Client: A phenylalanine juts from one of the target's helices, next to an exposed strand edge. How does a binder fit such a site?

The target, a SAM-dependent methyltransferase from the Bacillus cereus group: MFEEGVRAAEICYEFLKQEGHMRCGVPDAFFRDEAYQNVVQIGGPGPKDHPAASHKIVHTYKTITKMFETAGFEVVLLEYCDENGQFYYNEWDANDGVIFRSKRYDSRNKGDKLGFPSLIVDAIKR

The starting minibinder: SDEYFFINISADENGEYSLLVYSKDEDIDLDKYEKKIKKRAEKLMKVFKIFFKAGVKEITVRVDLN

The two are predicted to dock like this:
Amino acid sequence: MFEEGVRAAEICYEFLKQEGHMRCGVPDAFFRDEAYQNVVQIGGPGPKDHPAASHKIVHTYKTITKMFETAGFEVVLLEYCDENGQFYYNEWDANDGVIFRSKRYDSRNKGDKLGFPSLIVDAIKR
Amino acid sequence: SDEYFFINISADENGEYSLLVYSKDEDIDLDKYEKKIKKRAEKLMKVFKIFFKAGVKEITVRVDLN
Repeated sequence: MFEEGVRAAEICYEFLKQEGHMRCGVPDAFFRDEAYQNVVQIGGPGPKDHPAASHKIVHTYKTITKMFETAGFEVVLLEYCDENGQFYYNEWDANDGVIFRSKRYDSRNKGDKLGFPSLIVDAIKR
Repeated sequence: SDEYFFINISADENGEYSLLVYSKDEDIDLDKYEKKIKKRAEKLMKVFKIFFKAGVKEITVRVDLN
């Protein structure tokens, strides 16, 4: 739920030093692949009686940005799909922290086609 | 000083959590900082369980040792 996400982000905001950041990876609701969306969406074909299945919330770059900004963070997009499903990424510096569910590190994204893209942001405390 | 480490927390599709503590290529003796690392990791794990319910699957946070 959005309000719980904001509260968690506020706790992390206080945890971080000034100019610190948290790198965050989530499934992307804008990725246009039916199998992908069925796995990551609330009520998808995954195990419905599994504890995680009933709590799946799938963000877009807009909703994750809103969640972190409401908690006081500045947000930088690292990997994301736009409203048309077009994927964008940058070569973010792994020395600032690795997100393993990413274009570069997730084995499902090896090869010529993205198998499991993620929405990845830095939430920055100024 | 520039000594720091990373805490990575993630969850699989079954809701099982994984936690990884690592430093970059420097020879940082993480055993020297065991109590600080455990305290920070426990706090981050508690908040991650809330994040997971809000749709977050993985976080990585830099923690300065000084």

Consultant: The binder lays its helix against that residue, the target's Phe15, and pairs its third strand with the target's Arg23 and Gly25. Every structure and outcome here is computed, and none is measured. Each step is compared with the template, the best design so far. Mutated residues are the binder's, and the partners they touch are the target's.

Client: The first mutation is I50L, in the helix, where Ile50 rests on Glu4 and Ala8. What happens?

Consultant: The score is essentially unchanged, so the template stays. Leucine keeps Ala8, while the binder's Lys53 picks up Glu4 through a salt bridge. Either isomer seems to fit.

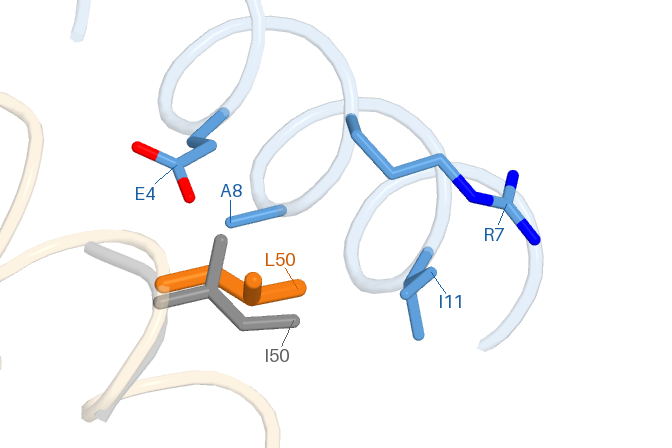
I50L beside Glu4, Ala8 and Ile11, with the old side chain gray, the new one orange and target residues blue. Only one of the repeated predictions is pictured each time, with dashes for its possible hydrogen bonds; some don't hold up in repeat predictions, and the text doesn't count them.

Client: And E13H? Glu13 sits in a loop without a steady partner.

Consultant: The predicted effect is neutral. Histidine reaches Val39, but this peripheral contact apparently adds little.

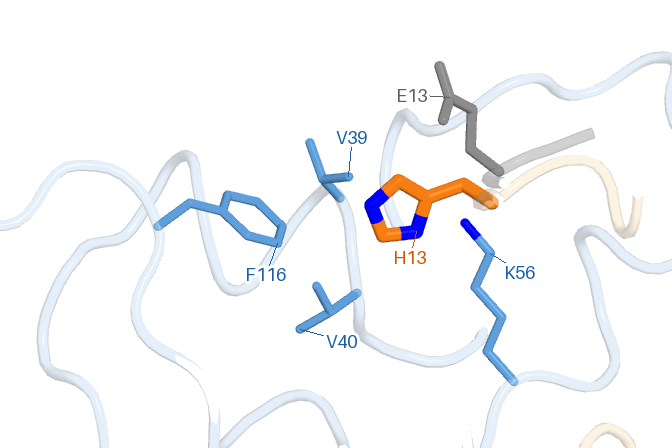
E13H with the target's Val39, Val40, Lys56 and Phe116.

Client: Next come R40I, F52M and K57W. In the helix, Arg40 packs against Phe15 and hydrogen-bonds to its backbone, and Phe52 touches Ala52. In the third strand, Lys57 pairs with Gly25 and contacts Pro27 and Arg101.

Consultant: They rank level with the template. Tryptophan extends to Val40, Pro45 and Phe116, and methionine meets Gly46. Ile40 lacks the hydrogen bond, however, and the binder's Lys43 and Leu44 slip off Phe15. Gains and losses may cancel.

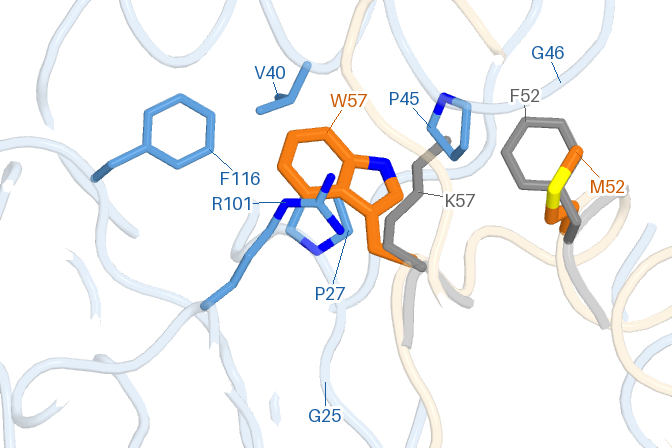
K57W and F52M with the target's Pro27, Val40, Pro45, Gly46 and Phe116.

Client: What about N14D, K43E and I50N? Asn14 makes a backbone hydrogen bond to His50, Lys43 lies on Phe15, and Ile50 on Glu4 and Ala8.

Consultant: The calculation has no preference. Asp14 has no steady partner, and Glu43 and Asn50 only graze Phe15 and Ala8, so the original contacts look dispensable.

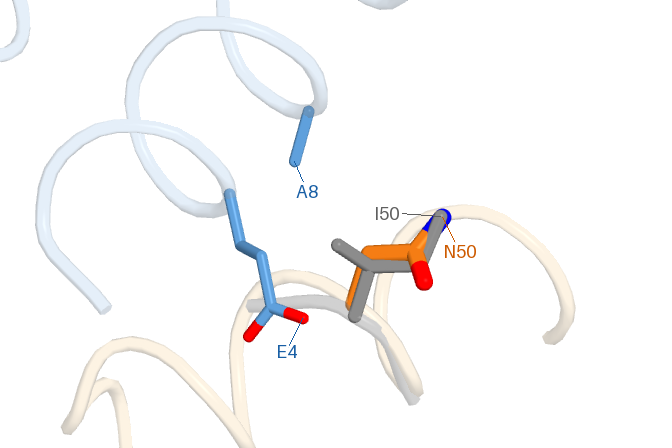
I50N near the target's Glu4 and Ala8.

Client: And R40I alone, replacing that arginine on Phe15?

Consultant: Another tie. Isoleucine still touches Phe15, without the hydrogen bond, and the binder's Lys43 and Leu44 again lose the ring. That bond seems to count for little.

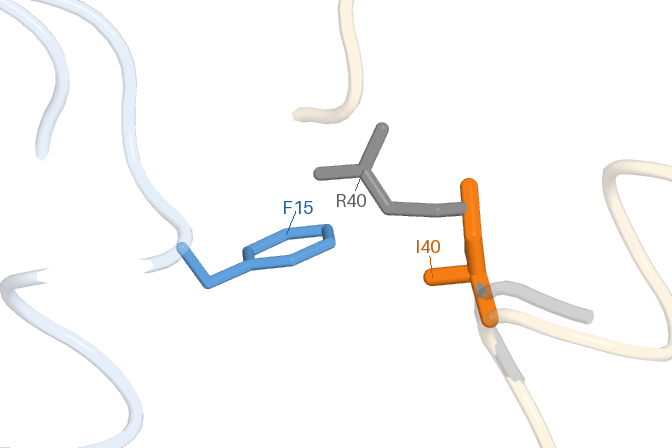
R40I beside the target's Phe15.

Client: Now A54V with E58N. Ala54 makes a backbone hydrogen bond to His59. Glu58, in the third strand, pairs with Gly25, lies along Ile99, Phe100 and Arg101, and hydrogen-bonds to the backbone of the last two.

Consultant: The pair is disfavored by the calculation and dropped. Val54 adds packing around Gly5 and Ile57. Asn58 keeps the strand pairing but loses Phe100 and Arg101. A long carboxylate suits backbone NH groups, and asparagine is probably too short, though valine could share the blame.

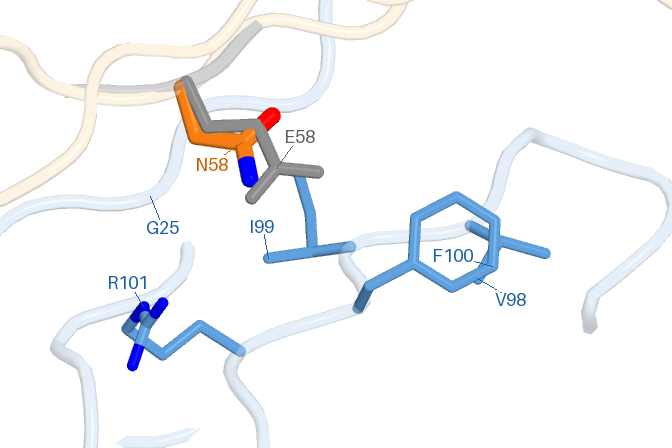
E58N with the target's Gly25, Ile99, Phe100 and Arg101.

Client: How about F52M with V61L? Phe52 touches Ala52, and Val61, in the third strand, meets Phe15 and Met22.

Consultant: The ranking holds steady. Met52 finds no lasting partner, while Leu61 adds Leu16. That nonpolar patch seems to accept the larger side chain without rewarding it.

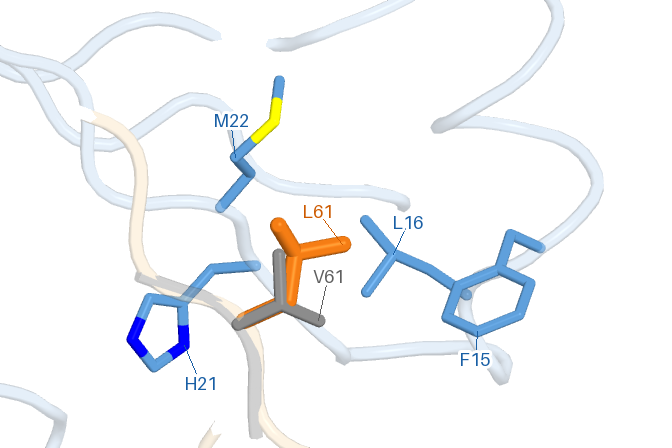
V61L among the target's Phe15, Leu16 and Met22.

Client: Then E13K, L20I and K43E. Glu13 is free, Leu20 in the second strand touches Phe100, and Lys43 touches Phe15.

Consultant: No real difference by the score. Lys13 stays free, Ile20 lets go of Phe100, and Glu43 still meets Phe15. Both charge reversals appear tolerated, perhaps because neither has a charged partner.

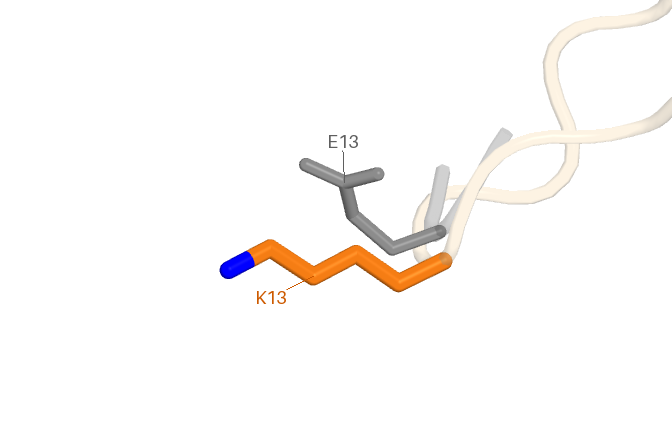
E13K, with no target residue close enough to draw.

Client: What of K57R and T60V? Lys57 contacts Gly25, Pro27 and Arg101. Thr60 pairs with Arg23, touches Gly97 and hydrogen-bonds to the Val98 backbone.

Consultant: The predicted effect is positive, and this becomes the template. Both keep their strand pairing, and Arg57 holds Pro27 but not Arg101. Valine, shaped like threonine, trades the hydrogen bond for packing against Arg23 and Ile99. A nonpolar side chain may suit that groove better, although neither mutation is tested alone.

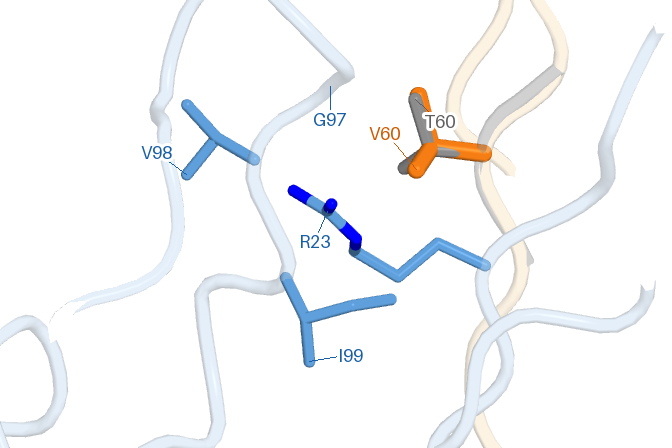
T60V with the target's Arg23, Gly97, Val98 and Ile99.

Client: Next are L20I, K43R and V47I. Leu20 touches Phe100, Lys43 touches Phe15, and Val47, in the helix, covers Ala8, Ile11 and Cys12.

Consultant: They score on a par with the template. Ile20 loses Phe100, Arg43 keeps Phe15, and Ile47 exchanges Ala8 for Phe15. These conservative changes seem mostly to shuffle the packing.

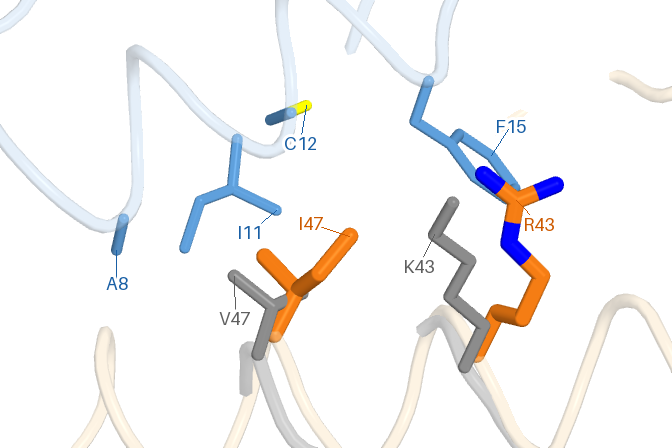
V47I and K43R with the target's Ala8, Ile11, Cys12 and Phe15.

Client: And L44K, E58W and R62H? Leu44 rests on Phe15, Glu58 grips the backbone of Phe100 and Arg101, and Arg62, in the third strand, just brushes His21.

Consultant: That design ranks far lower and is discarded. It has no reliable predicted placement, so there are no new contacts to read. Tryptophan cannot accept glutamate's hydrogen bonds, and lysine brings charge to a nonpolar patch. Either could contribute, as could His62.

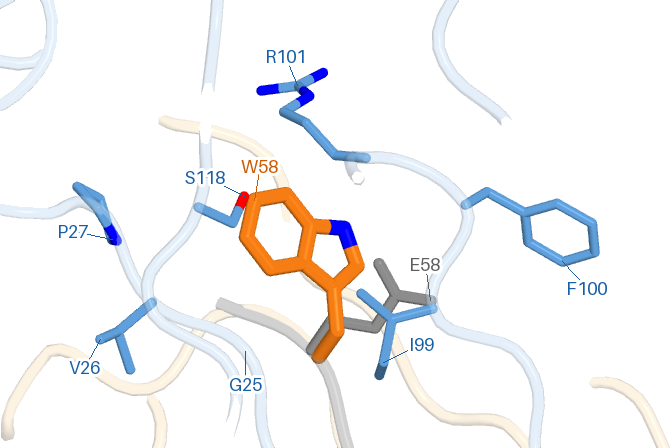
E58W with the target's Gly25, Ile99, Phe100 and Arg101.

Client: Consider A11D, V60H and V63Y. Ala11, in the first strand, makes a backbone hydrogen bond to Arg101. Val60 lies among Arg23, Gly97 and Ile99, and Val63, in the third strand, hardly reaches Phe15.

Consultant: The predicted effect is strongly negative, so the template stands. Asp11 gains a salt bridge to Arg101 and Tyr63 packs against Phe15. But His60 loses the packing with Arg23 and Ile99, and the binder's Tyr22 loses its hydrogen bond to Val98. A polar ring may fit that groove poorly, though the step does not isolate it.

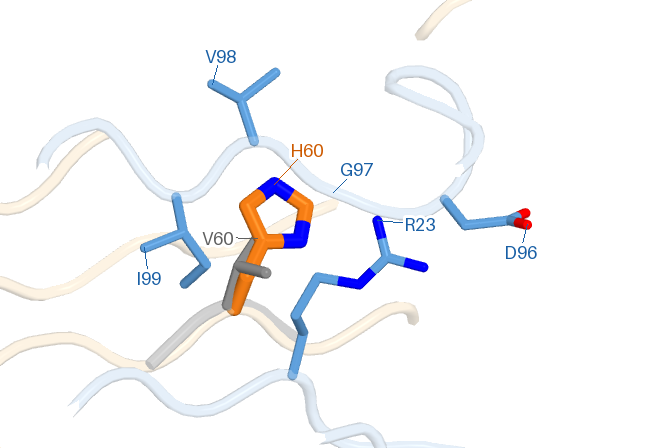
V60H with the target's Arg23, Gly97, Val98 and Ile99.

Client: What does V63F do by itself, given valine's faint contact with Phe15?

Consultant: It is superior by the score and is carried forward. Phenylalanine packs against Phe15, plausibly because a ring spans a gap that valine cannot. The binder's Arg62 also gains a salt bridge to Asp96 and a hydrogen bond to the Asn95 backbone. Since tyrosine reaches Phe15 too, the previous setback may stem from its companion mutations or its hydroxyl.

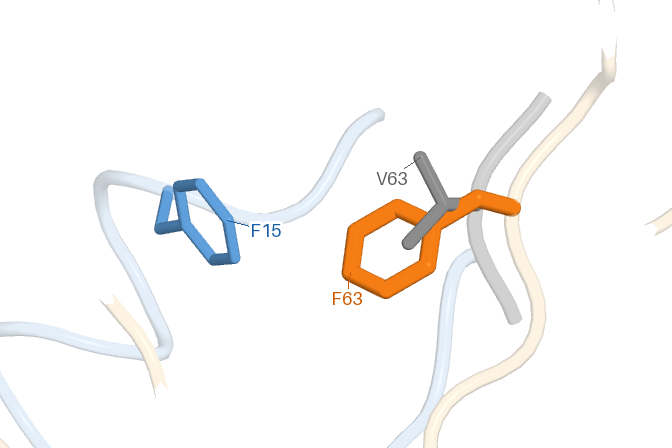
V63F beside the target's Phe15.

Client: Now K24N, I50L and F51L. Lys24, in a loop, touches Asn95, and Ile50 touches Glu4 and Ala8. Phe51, in the helix, fills a pocket lined by Ala8, Ala9, Cys12, Met22, Met67 and Phe68.

Consultant: The calculation favors them, giving a new template. Asn24 only skims Asn95, Leu50 keeps Ala8, and Leu51 retains just Ala8 and Met22. Elsewhere, the binder's Tyr4, Ile59 and Val61 gain Asn95, Cys24 and Leu16. A smaller residue at 51 might let the strand settle closer. I50L alone was neutral earlier, but the credit cannot be assigned.

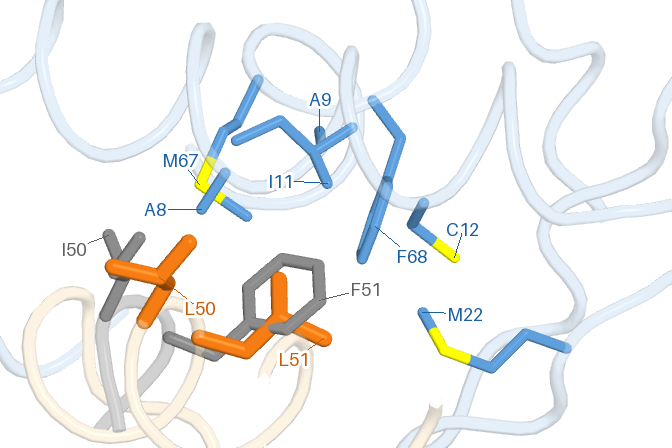
F51L and I50L with the target's Ala8, Cys12, Met22, Met67 and Phe68.

Client: How do R40Y, L44K and D64E fare? Arg40 now only grazes Phe15, Leu44 packs against it, and Asp64, in the third strand, forms a salt bridge with Lys17.

Consultant: They are far inferior by the score and are set aside. Tyr40 has no steady partner, and Glu64 keeps the bridge. Lys44 still touches Phe15, but the binder's Phe63 loses it and Val61 loses Leu16. Both designs containing L44K fall sharply, which suggests, without proving, that charge disrupts this nonpolar cluster.

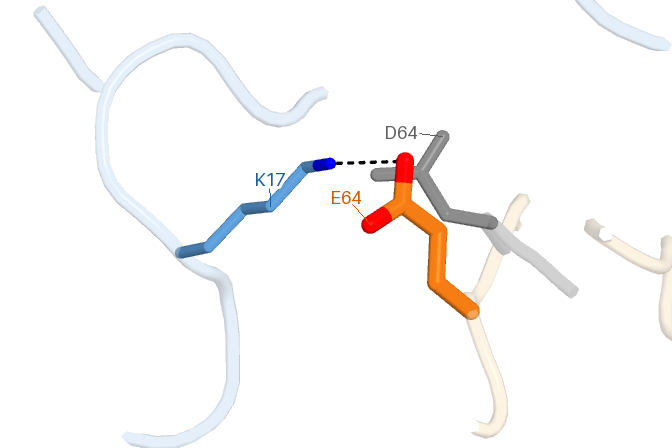
D64E beside the target's Lys17.

Client: And F6I? Phe6, in the first strand, lies across Asn95, Asp96 and Gly97.

Consultant: It ranks lower and is not kept. Isoleucine retains only Gly97. A flat ring probably covers this stretch of backbone better than a branched side chain can.

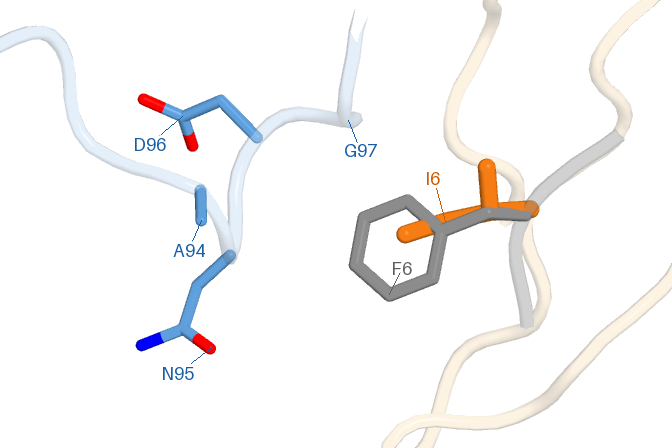
F6I with the target's Asn95, Asp96 and Gly97.

Client: Which design is best overall?

Consultant: The one carrying K24N, I50L, F51L, K57R, T60V and V63F. It ranks far higher than the start, and its interface is predicted with confidence.

Its sequence: SDEYFFINISADENGEYSLLVYSNDEDIDLDKYEKKIKKRAEKLMKVFKLLFKAGVREIVVRFDLN

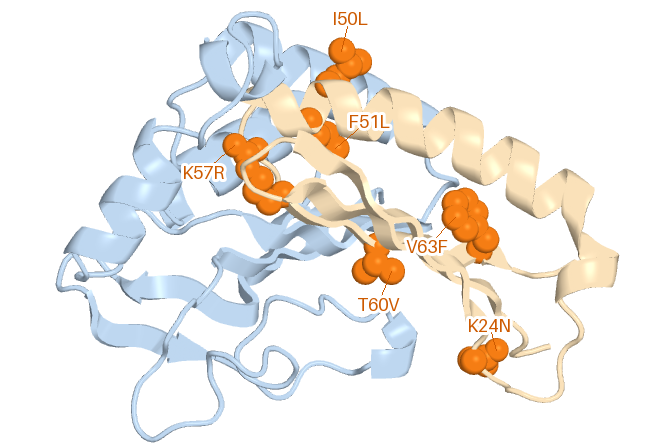
The final complex, with the target pale blue, the binder pale orange and side chains that differ from the start as orange spheres.

Client: So what does this target want from a binder?

Consultant: The predictions favor a strand paired with the target's Arg23 and Gly25, flanked by nonpolar packing. The clearest preferences, from single mutations, are phenylalanine at binder position 63 against Phe15, and at position 6 over Asn95 to Gly97.

Combined mutations point to glutamate at 58 for the backbone of Phe100 and Arg101, valine at 60 beside Ile99, leucine at 44 on Phe15, and leucine at 51 near Met22. The binder's Arg62 and Asp64 supply salt bridges to Asp96 and Lys17, while positions 13, 43 and 50 look permissive.

The calculation argues against isoleucine at 6 and, less certainly, against lysine at 44, histidine at 60, and asparagine or tryptophan at 58. Extra contacts at the rim do not by themselves raise the ranking.